Side-chain edits in a minibinder against an NR LBD domain-containing protein

The target was an NR LBD domain-containing protein from Tylenchina.

Target sequence, possibly a single domain of the protein: MPDGGYVKLSELEKFYENTKMVKGDPHEVAKVFEGTMSYIRNVVVEHMRRIDISEVELCALSGMFLWRDTVQHISSEGANILYRTRDEILRDLHIYYRNNGLIESEVTTKTAHLFLLIPKIENSINLFRENFNIAELFNMIEVGHCCKKINESIDGN

Starting minibinder sequence: DDDRRRRDDDDDEDRRRRDRERFDRRIDKFAEAMKKANPDGGTEELMFRYAFIRFLWSLYRGD

Predicted complex (target, then binder):
């Protein structure tokens, strides 16, 4: 890639929560993730910048798509929980926008632009998953450790 | 003209933090309910997706 760009290793290491996940040469790991990072910067982050996304909006977005890949295999009870939670998130997001002074038409537009991020984020996750598969196959990282770091972040402690 | 006029930004940040915490509590309730409904699947995927969202926020903020 002539100007595929050097992937910022520090950004990948933030996601990994330090180098303890990385077993091999950090530069080789960065090469595996290079295309994905380029997509994230140029498509996903650019969209986030264009809509001036707030952290509140991104948190609401996470609730809308956290379970999406498992809907096909979800129990009836799980589906009901998903539907109720999505309704609650949409209500809370509507209230958030109204409290920030948006009228109904603006709420509708802003919500739509926010949710158009979802397929781009999904694509990023699929690209990352492929990168993790490659890195794990070549013994460059430890996937189980990545999941444990993610759990610690979500606990909010 | 002085830092006092940035108090509106600080007040907005406090409001955004409270709103973020409200959404986070709802997400925690969702995650707990989904663990009970589907105890054998999806937890690692849920946690990965949430961590990925936080990663995107870090990239967007520039650190």
């Amino acid at each position: 890639m002539p100007d595929g760009g050097y992937v910022k290793l520090s950004e990948l290491e933030k996601f990994y929560e330090n180098t303890k996940m990385v077993k091999g040469d950090p530069h080789e790991v960065a090469k595996v993730f290079e295309g994905t990072m380029s997509y994230i910067r140029n498509v996903v982050v650019e969209h986030m910048r264009r809509i001036d996304i707030s952290e509140v909006e991104l948190c609401a977005l996470s609730g809308m798509f956290l379970w999406r890949d498992t809907v096909q295999h979800i129990s009836s009870e799980g589906a009901n929980i998903l539907y109720r939670t999505r309704d609650e998130i949409l209500r809370d997001l509507h209230i958030y926008y109204r409290n920030n002074g948006l009228i109904e038409s603006e709420v509708t537009t802003k919500t739509a632009h926010l949710f158009l991020l979802i397929p781009k984020i999904e694509n990023s996750i699929n690209l990352f998953r492929e990168n993790f598969n490659i890195a794990e196959l070549f013994n460059m990282i430890e996937v189980g450790h990545c999941c444990k770091k993610i759990n610690e972040s979500i606990d909010g402690n | 003209d002085d830092d006092r006029r940035r108090r509106d930004d600080d007040d907005d940040e406090d409001r955004r933090r409270r709103d973020r915490e409200r959404f986070d509590r709802r997400i925690d309730k969702f995650a707990e309910a989904m663990k009970k409904a589907n105890p054998d699947g999806g937890t690692e995927e849920l946690m990965f997706r949430y961590a990925f969202i936080r990663f995107l926020w870090s990239l967007y903020r520039g650190d």

All structures and binding outcomes described here were computed, not measured.

The first variant carried Met34Leu in binder helix 1 and Glu44Asp in helix 2. Met34 had lain against target Trp67, Gly78 and Ile81, while Glu44 had no steady partner. The prediction was no change in binding, so the starting design remained the parent, the design on which further edits were made. Leu34 met target Leu82 instead, and Asp44 grazed Cys146 and Lys149. One hydrophobic contact may simply have replaced another.

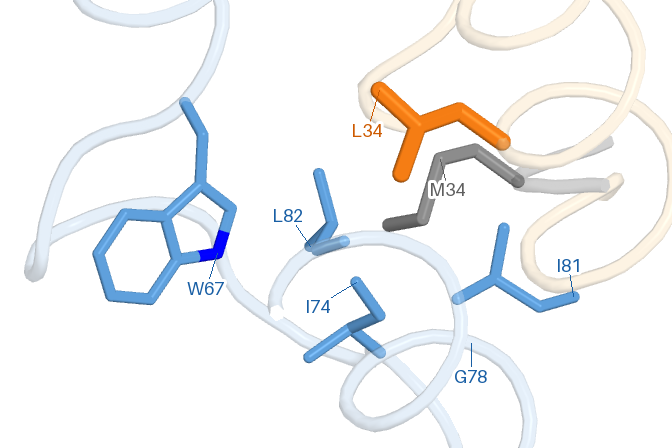
Binder Met34Leu near target Trp67, Ile81 and Leu82, with the old side chain gray, the new one orange and target residues blue. Dashes in these pictures mark polar contacts in a single prediction; the discussion ignores those that don't recur across predictions.

The next variant combined Arg26Gln in helix 1 with Arg49Glu and Trp57Tyr in helix 2. Arg26 had formed salt bridges to target Glu88 and Asp92, binder Arg49 had bridged to Asp69 and Glu122, and Trp57 had touched Ser54, Glu55 and Leu58. Taking on these edits cost the binder predicted affinity. Gln26 hydrogen-bonded to target Asp92, Glu49 paired with Arg68, and Tyr57 stayed against Glu55 and Leu58. Losing both arginines' salt bridges together may have been responsible, but no edit was isolated.

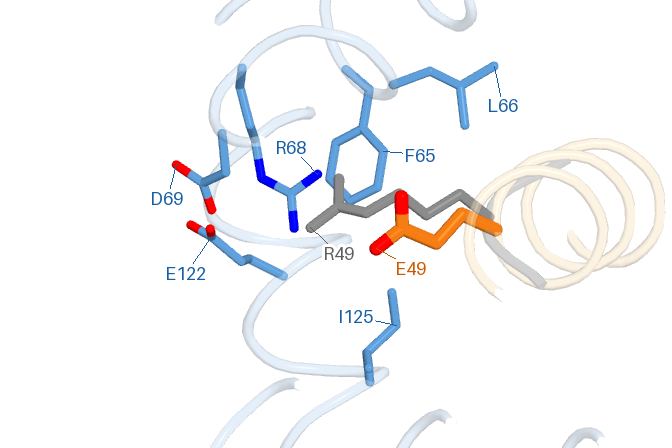
Binder Arg49Glu among target Phe65, Arg68, Asp69 and Glu122.

Arg54Met, Leu56Phe and Tyr60Glu all fell in helix 2. Arg54 had paired with target Glu55, and Leu56 had nestled among Val44, Met48 and Ile121. Tyr60 had rested on target Met48, Arg49 and Ile53 while hydrogen-bonding to Asp52. With these edits in place, predicted binding was far weaker than the parent's. The binder could not be placed reliably, so its new contacts were unknown. Plausibly the phenylalanine crowded a site suited to leucine, or target Asp52 repelled the glutamate.

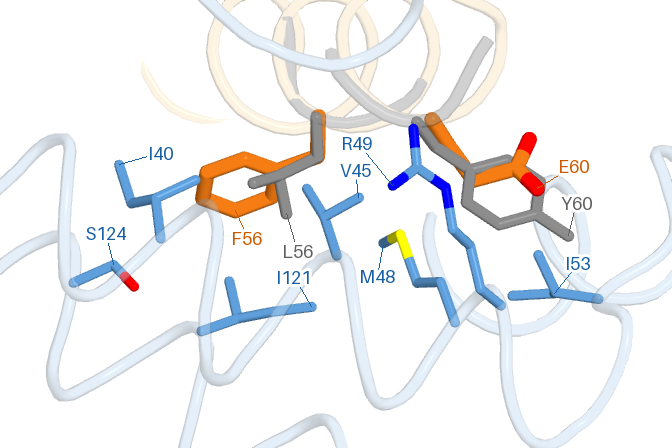
Binder Leu56Phe and Tyr60Glu with target Met48, Arg49, Ile53 and Ile121.

Glu45Gln and Arg54Phe replaced helix 2 residues that had formed salt bridges to target Arg129 and Glu55, respectively. In the model, the pair left the binder worse at binding. Gln45 only brushed target Ile150 and Ile154, and Phe54 found no lasting partner. Neutral side chains could not keep the charge pairs, and the loss of either or both probably mattered.

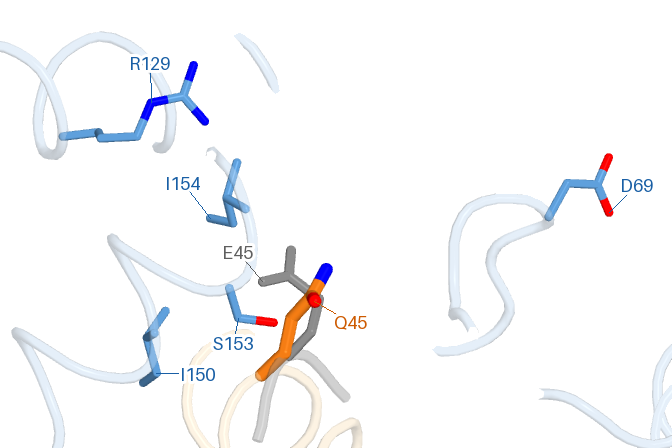
Binder Glu45Gln near target Arg129, Ile150 and Ile154.

Phe23Val in helix 1 came with Leu56Asn and Tyr60Leu. Phe23 had contacted target Val56, Cys59, Ala60 and Asp92, while Leu56 and Tyr60 had shared the surface around target Met48. When these edits were tried, modelled binding dropped sharply. No dependable arrangement of the complex emerged. Polar asparagine in a hydrophobic site was a likely cause, since burying an amide without hydrogen-bond partners is costly, although the removed rings could also have contributed.

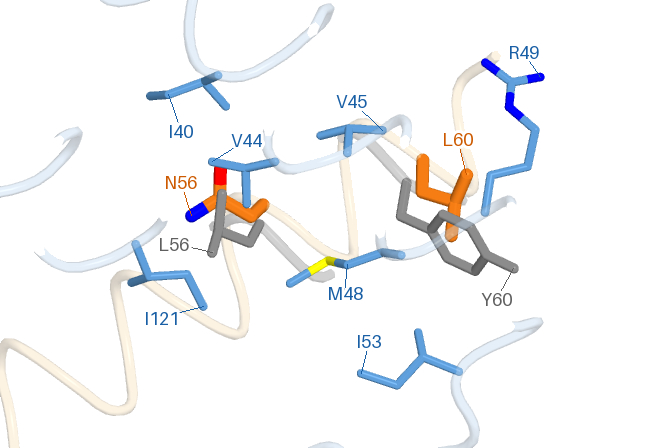
Binder Tyr60Leu and Leu56Asn with target Val44, Val45, Met48 and Ile121.

Asp28Ala and Phe30Ile altered helix 1. Asp28 had made no consistent contact, whereas Phe30 had touched target Leu66, Trp67, Ile81, Leu82 and Thr85. The computed verdict was no appreciable change. Ile30 met target Gly63, Leu82 and Thr85, and Ala28 remained free. Elsewhere, binder Ile27 reached target Cys59 and binder Ala51 reached Phe15, perhaps making up for the missing ring.

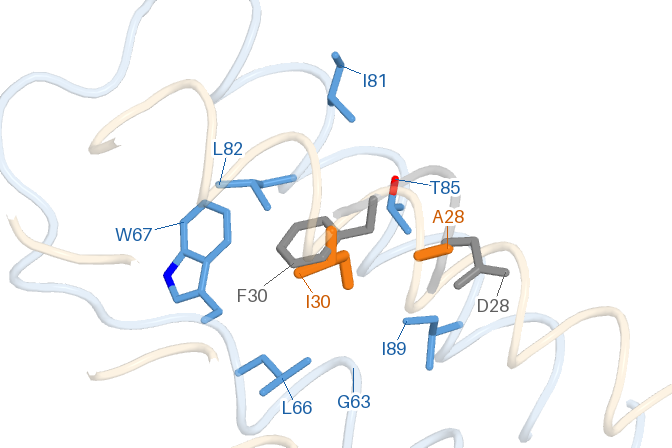
Binder Phe30Ile and Asp28Ala with target Gly63, Trp67, Leu82 and Thr85.

Phe23Leu and Ile27Leu lay a helical turn apart. Phe23 had covered the patch around target Val56 and Cys59, and Ile27 had skimmed Cys59, Ser62, Gly63 and Leu66. Adopting both edits left predicted binding about where it was. Leu23 kept most of the old partners and added target Ile89, Leu27 settled against Cys59 and Ser62, and binder Arg22 paired with Asp92. This surface apparently did not require an aromatic ring.

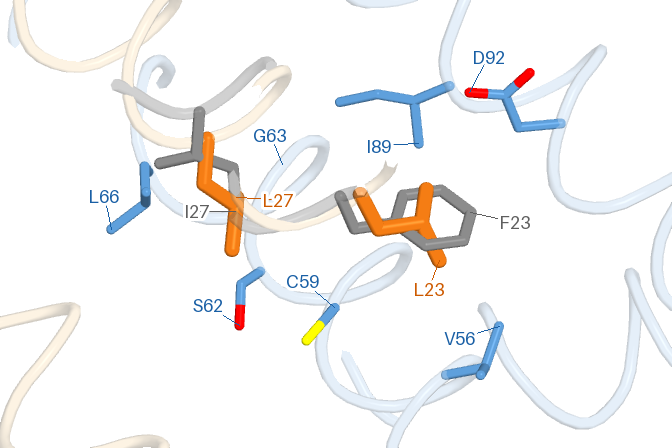
Binder Phe23Leu and Ile27Leu beside target Val56, Cys59, Ser62 and Ile89.

Arg15Tyr and Asp19Glu in helix 1 accompanied Asp63Ser at the binder's C terminus. Arg15 had grazed target Asn100, Asp19 had touched Val56 and Tyr96, and the Asp63 backbone had hydrogen-bonded to Lys14. With these edits, modelled binding was about the same as the parent's. Tyr15 met target Tyr96 and hydrogen-bonded to Asn99, Glu19 retained Val56, and Ser63 hydrogen-bonded to target Arg49. These outlying contacts seemed to be exchangeable at little cost or benefit.

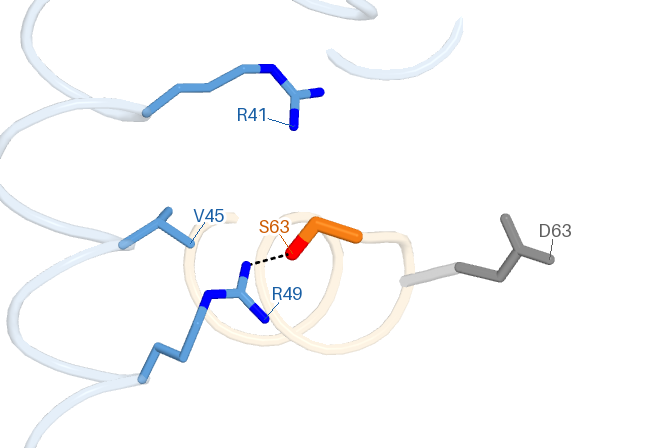
Binder Asp63Ser near target Arg41, Val45 and Arg49, with the old binder laid onto the new pose.

The loop edit Gly42Met was joined by Arg49Phe and Trp57Lys. Gly42 had made slight contact with target Trp67 and Thr70. Binder Arg49, besides its salt bridges, had hydrogen-bonded to the target Phe65 backbone, and Trp57 had covered Ser54, Glu55 and Leu58. In the model, this variant appeared far worse at binding. Its placement was too uncertain for contacts to be read. Added bulk in the loop, a ring among charged target residues and a charge beside target Leu58 were all possible causes.

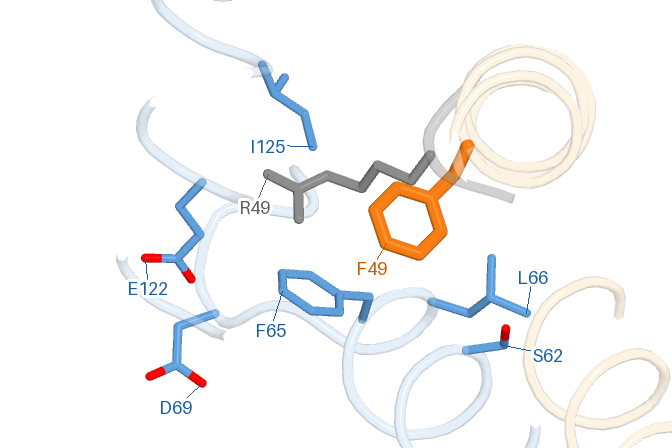
Binder Arg49Phe among target Phe65, Asp69, Glu122 and Ile125.

Asp19Gln and Arg26Met were combined with Ile53Val in helix 2. Asp19 had contacted target Val56 and Tyr96, Arg26 had paired with Glu88 and Asp92, and binder Ile53 had sat among Leu58, Ser62, Phe65 and Ile121. On testing, computed binding held steady. Gln19 only grazed target Val56, Met26 found Ile89, and Val53 kept Leu58 and Phe65. The Arg26 salt bridges thus seemed dispensable, at least when a hydrophobic contact replaced them.

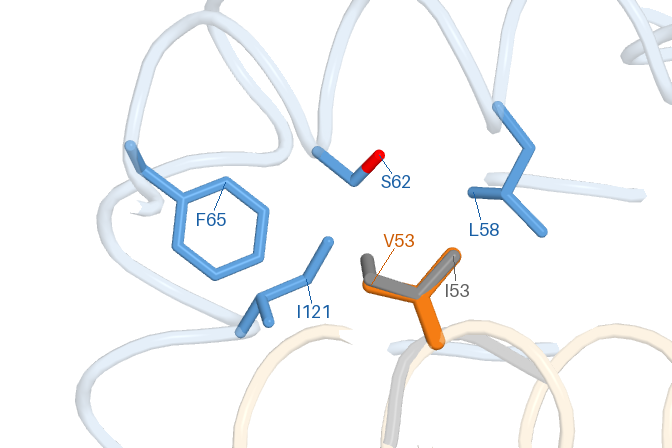
Binder Ile53Val with target Leu58, Ser62, Phe65 and Ile121.

Leu46Phe and Tyr60Arg lay near opposite ends of helix 2. Leu46 had touched target Leu66, and Tyr60 had spanned target Met48, Arg49, Asp52 and Ile53. The prediction for this pair was essentially unchanged binding. Phe46 stayed on target Leu66, while Arg60 lay along target Met48 and Arg49 and formed a salt bridge with Asp52. Binder Ala37 and Asn38 also gained hydrogen bonds to target Ser75. Arginine, with its long nonpolar stem and polar tip, may have filled both roles of the tyrosine.

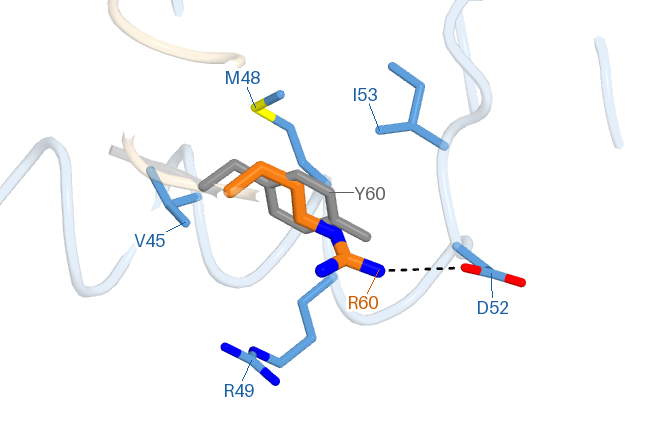
Binder Tyr60Arg beside target Met48, Arg49 and Asp52.

Arg20Gln in helix 1 was paired with Leu56Tyr. Arg20 had formed a salt bridge to target Glu55, and Leu56 had occupied the site lined by Val44, Met48 and Ile121. Taking on these edits brought a predicted loss of binding. Gln20 touched target Glu55 without the charge pairing, and Tyr56 traded Met48 for Ile40 and a hydrogen bond to Ser124. The binder shifted, and its Phe52 lost target Ile40, Ile121 and Ser124. The larger ring probably displaced this neighbor, though the lost salt bridge could also have counted.

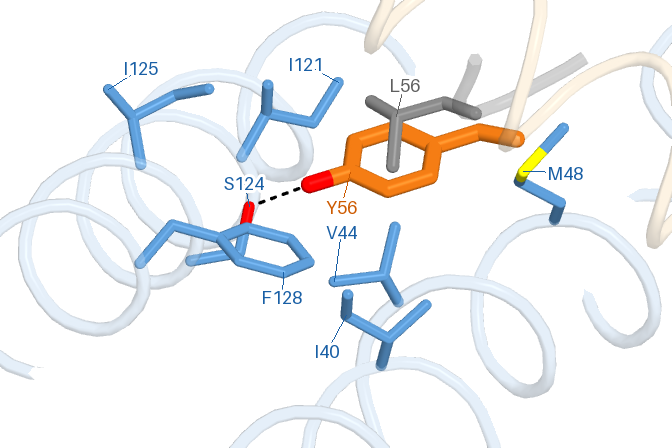
Binder Leu56Tyr among target Ile40, Val44, Ile121 and Ser124.

Tyr50Val and Arg61Phe both changed helix 2. Tyr50 had only brushed target Ser62 and Leu66, and Arg61 had no stable partner. With these edits in place, predicted binding was far stronger, and this variant became the parent. Val50 sat against target Leu66, and Phe61 covered target Ile53, Ser54, Glu55 and Leu58. The binder moved, bringing its Phe23 to target Leu58 and its Phe30 away from Trp67 to Cys59 and Ile89. The new ring probably buried more nonpolar surface, and the smaller valine may have allowed a closer fit, but their contributions were not separated.

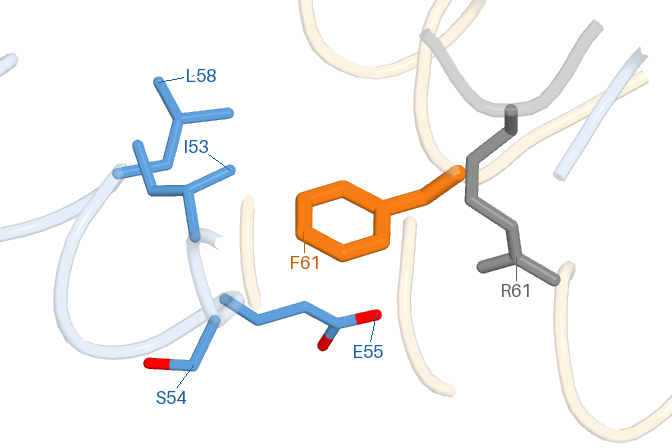
Binder Arg61Phe with target Ile53, Ser54, Glu55 and Leu58.

The new parent received Phe30Trp and Met34Leu in helix 1 and Ser58Asp in helix 2. Phe30 had contacted target Cys59, Gly63, Thr85 and Ile89, Met34 had touched Trp67 and Thr70, and Ser58 had no steady contact. In the model, these edits left the binder better at binding, and all were carried forward. Trp30 exchanged target Thr85 for Trp67, Leu34 met Leu66 and Trp67, and Asp58 remained unengaged. Binder Ile27 also gained target Leu66, although binder Arg49 lost its bridge to Asp69. Fuller burial around target Leu66 and Trp67 was a plausible explanation.

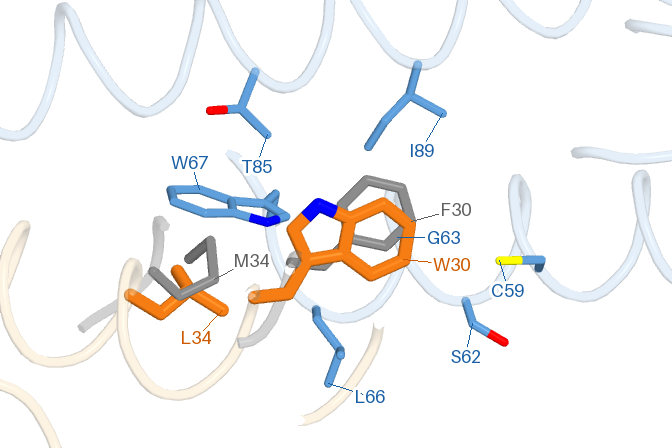
Binder Phe30Trp and Met34Leu with target Gly63, Leu66, Trp67 and Ile89.

Arg49Glu and Trp57Tyr were then made on this parent, together with Ile53Leu. Binder Arg49 had paired with target Glu122 but lay near the like charges of Arg68 and Arg129. Binder Ile53 had touched target Ser62 and Phe65, and Trp57 had touched Glu55 and Leu58. When the set was tried, modelled binding stayed level, and the parent was retained. Glu49 bridged to target Arg68, Leu53 added Leu66, and Tyr57 hydrogen-bonded to Glu55. The mixed charges around binder position 49 apparently offered a partner for either sign. The earlier loss with Glu49 and Tyr57 may have depended on Arg26Gln or on the older parent.

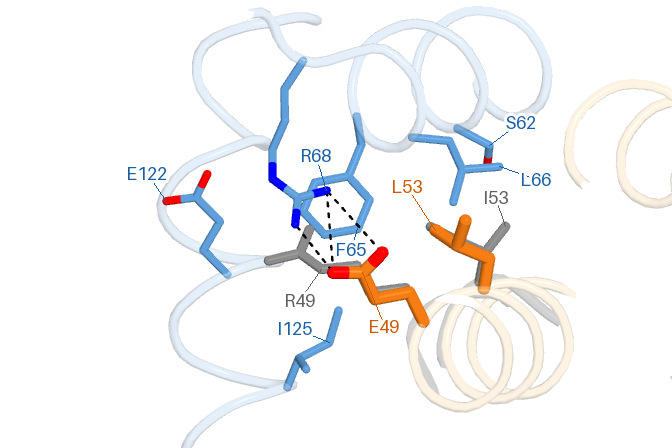
Binder Arg49Glu and Ile53Leu near target Phe65, Leu66, Arg68 and Glu122.

Leu34Phe and Ala37Ser changed the end of helix 1, where Leu34 had rested on target Leu66 and Trp67, and Ala37 on Ile81. The computed verdict was a loss of binding. Phe34 kept only target Trp67, while Ser37 touched Gly78 and Ile81. The rigid ring may have fitted less well, or the serine hydroxyl may have been poorly suited to nonpolar surroundings.

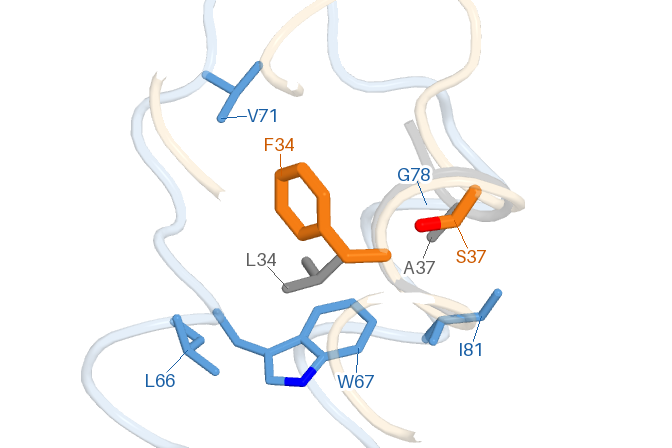
Binder Ala37Ser and Leu34Phe with target Leu66, Trp67, Gly78 and Ile81.

Glu44Asp and Met47Gln lay early in helix 2. Glu44 had grazed target Cys146, and Met47 had no persistent contact. Adopting them made no real difference to predicted binding, so neither was kept. Asp44 brushed target Phe15, while Gln47 lay against Phe15, Tyr16 and Glu17 and hydrogen-bonded to the backbone of Lys14 and Glu17. The contacts did not explain why these additions brought no gain.

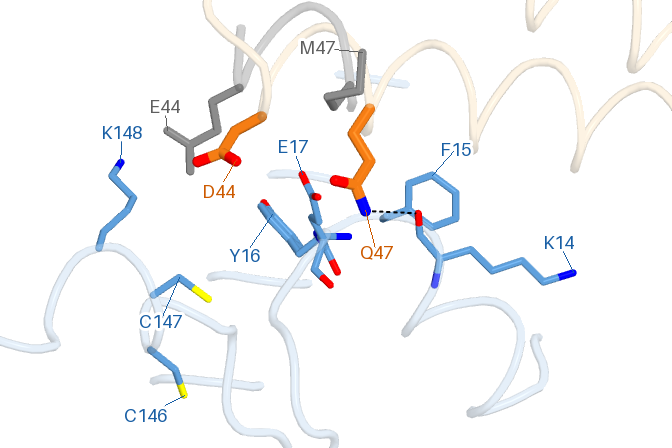
Binder Met47Gln and Glu44Asp near target Lys14, Phe15, Glu17 and Cys146.

The best design overall carried Phe30Trp, Met34Leu, Tyr50Val, Ser58Asp and Arg61Phe. It was predicted to bind far better than the starting design, and its interface was modelled with confidence.

Final sequence: DDDRRRRDDDDDEDRRRRDRERFDRRIDKWAEALKKANPDGGTEELMFRVAFIRFLWDLYFGD

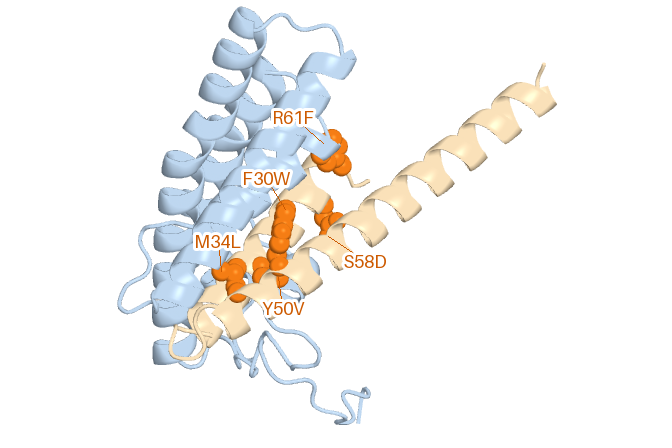
The whole final complex, with the target pale blue, the binder pale orange and side chains that differ from the start as orange spheres.

The predictions favored a broad hydrophobic face built from both binder helices. On helix 2, Phe48, Phe52 and Phe55 gathered around target Phe15 and Phe128, although no edit tested them. Leu56 suited the site formed by target Val44, Met48 and Ile121, and binder position 60 accepted tyrosine or arginine, each with a nonpolar body and a polar tip. The largest predicted gain came from a small hydrophobic residue at binder position 50 together with an aromatic one at 61, which joined Trp57 over target Leu58. On helix 1, the favored combination included Trp30 and Leu34 around target Leu66 and Trp67. Binder positions 23 and 53 tolerated modest hydrophobic substitutions.

The predictions argued most consistently against replacing binder Leu56 with an aromatic or polar residue, though those edits always came with others. They also disfavored removing the charges of binder Glu45 and Arg54 together, pairing Phe34 with Ser37, and combining Met42, Phe49 and Lys57. Added hydrogen bonds at the margins brought no predicted benefit, whereas both gains accompanied better coverage of the target's nonpolar surface.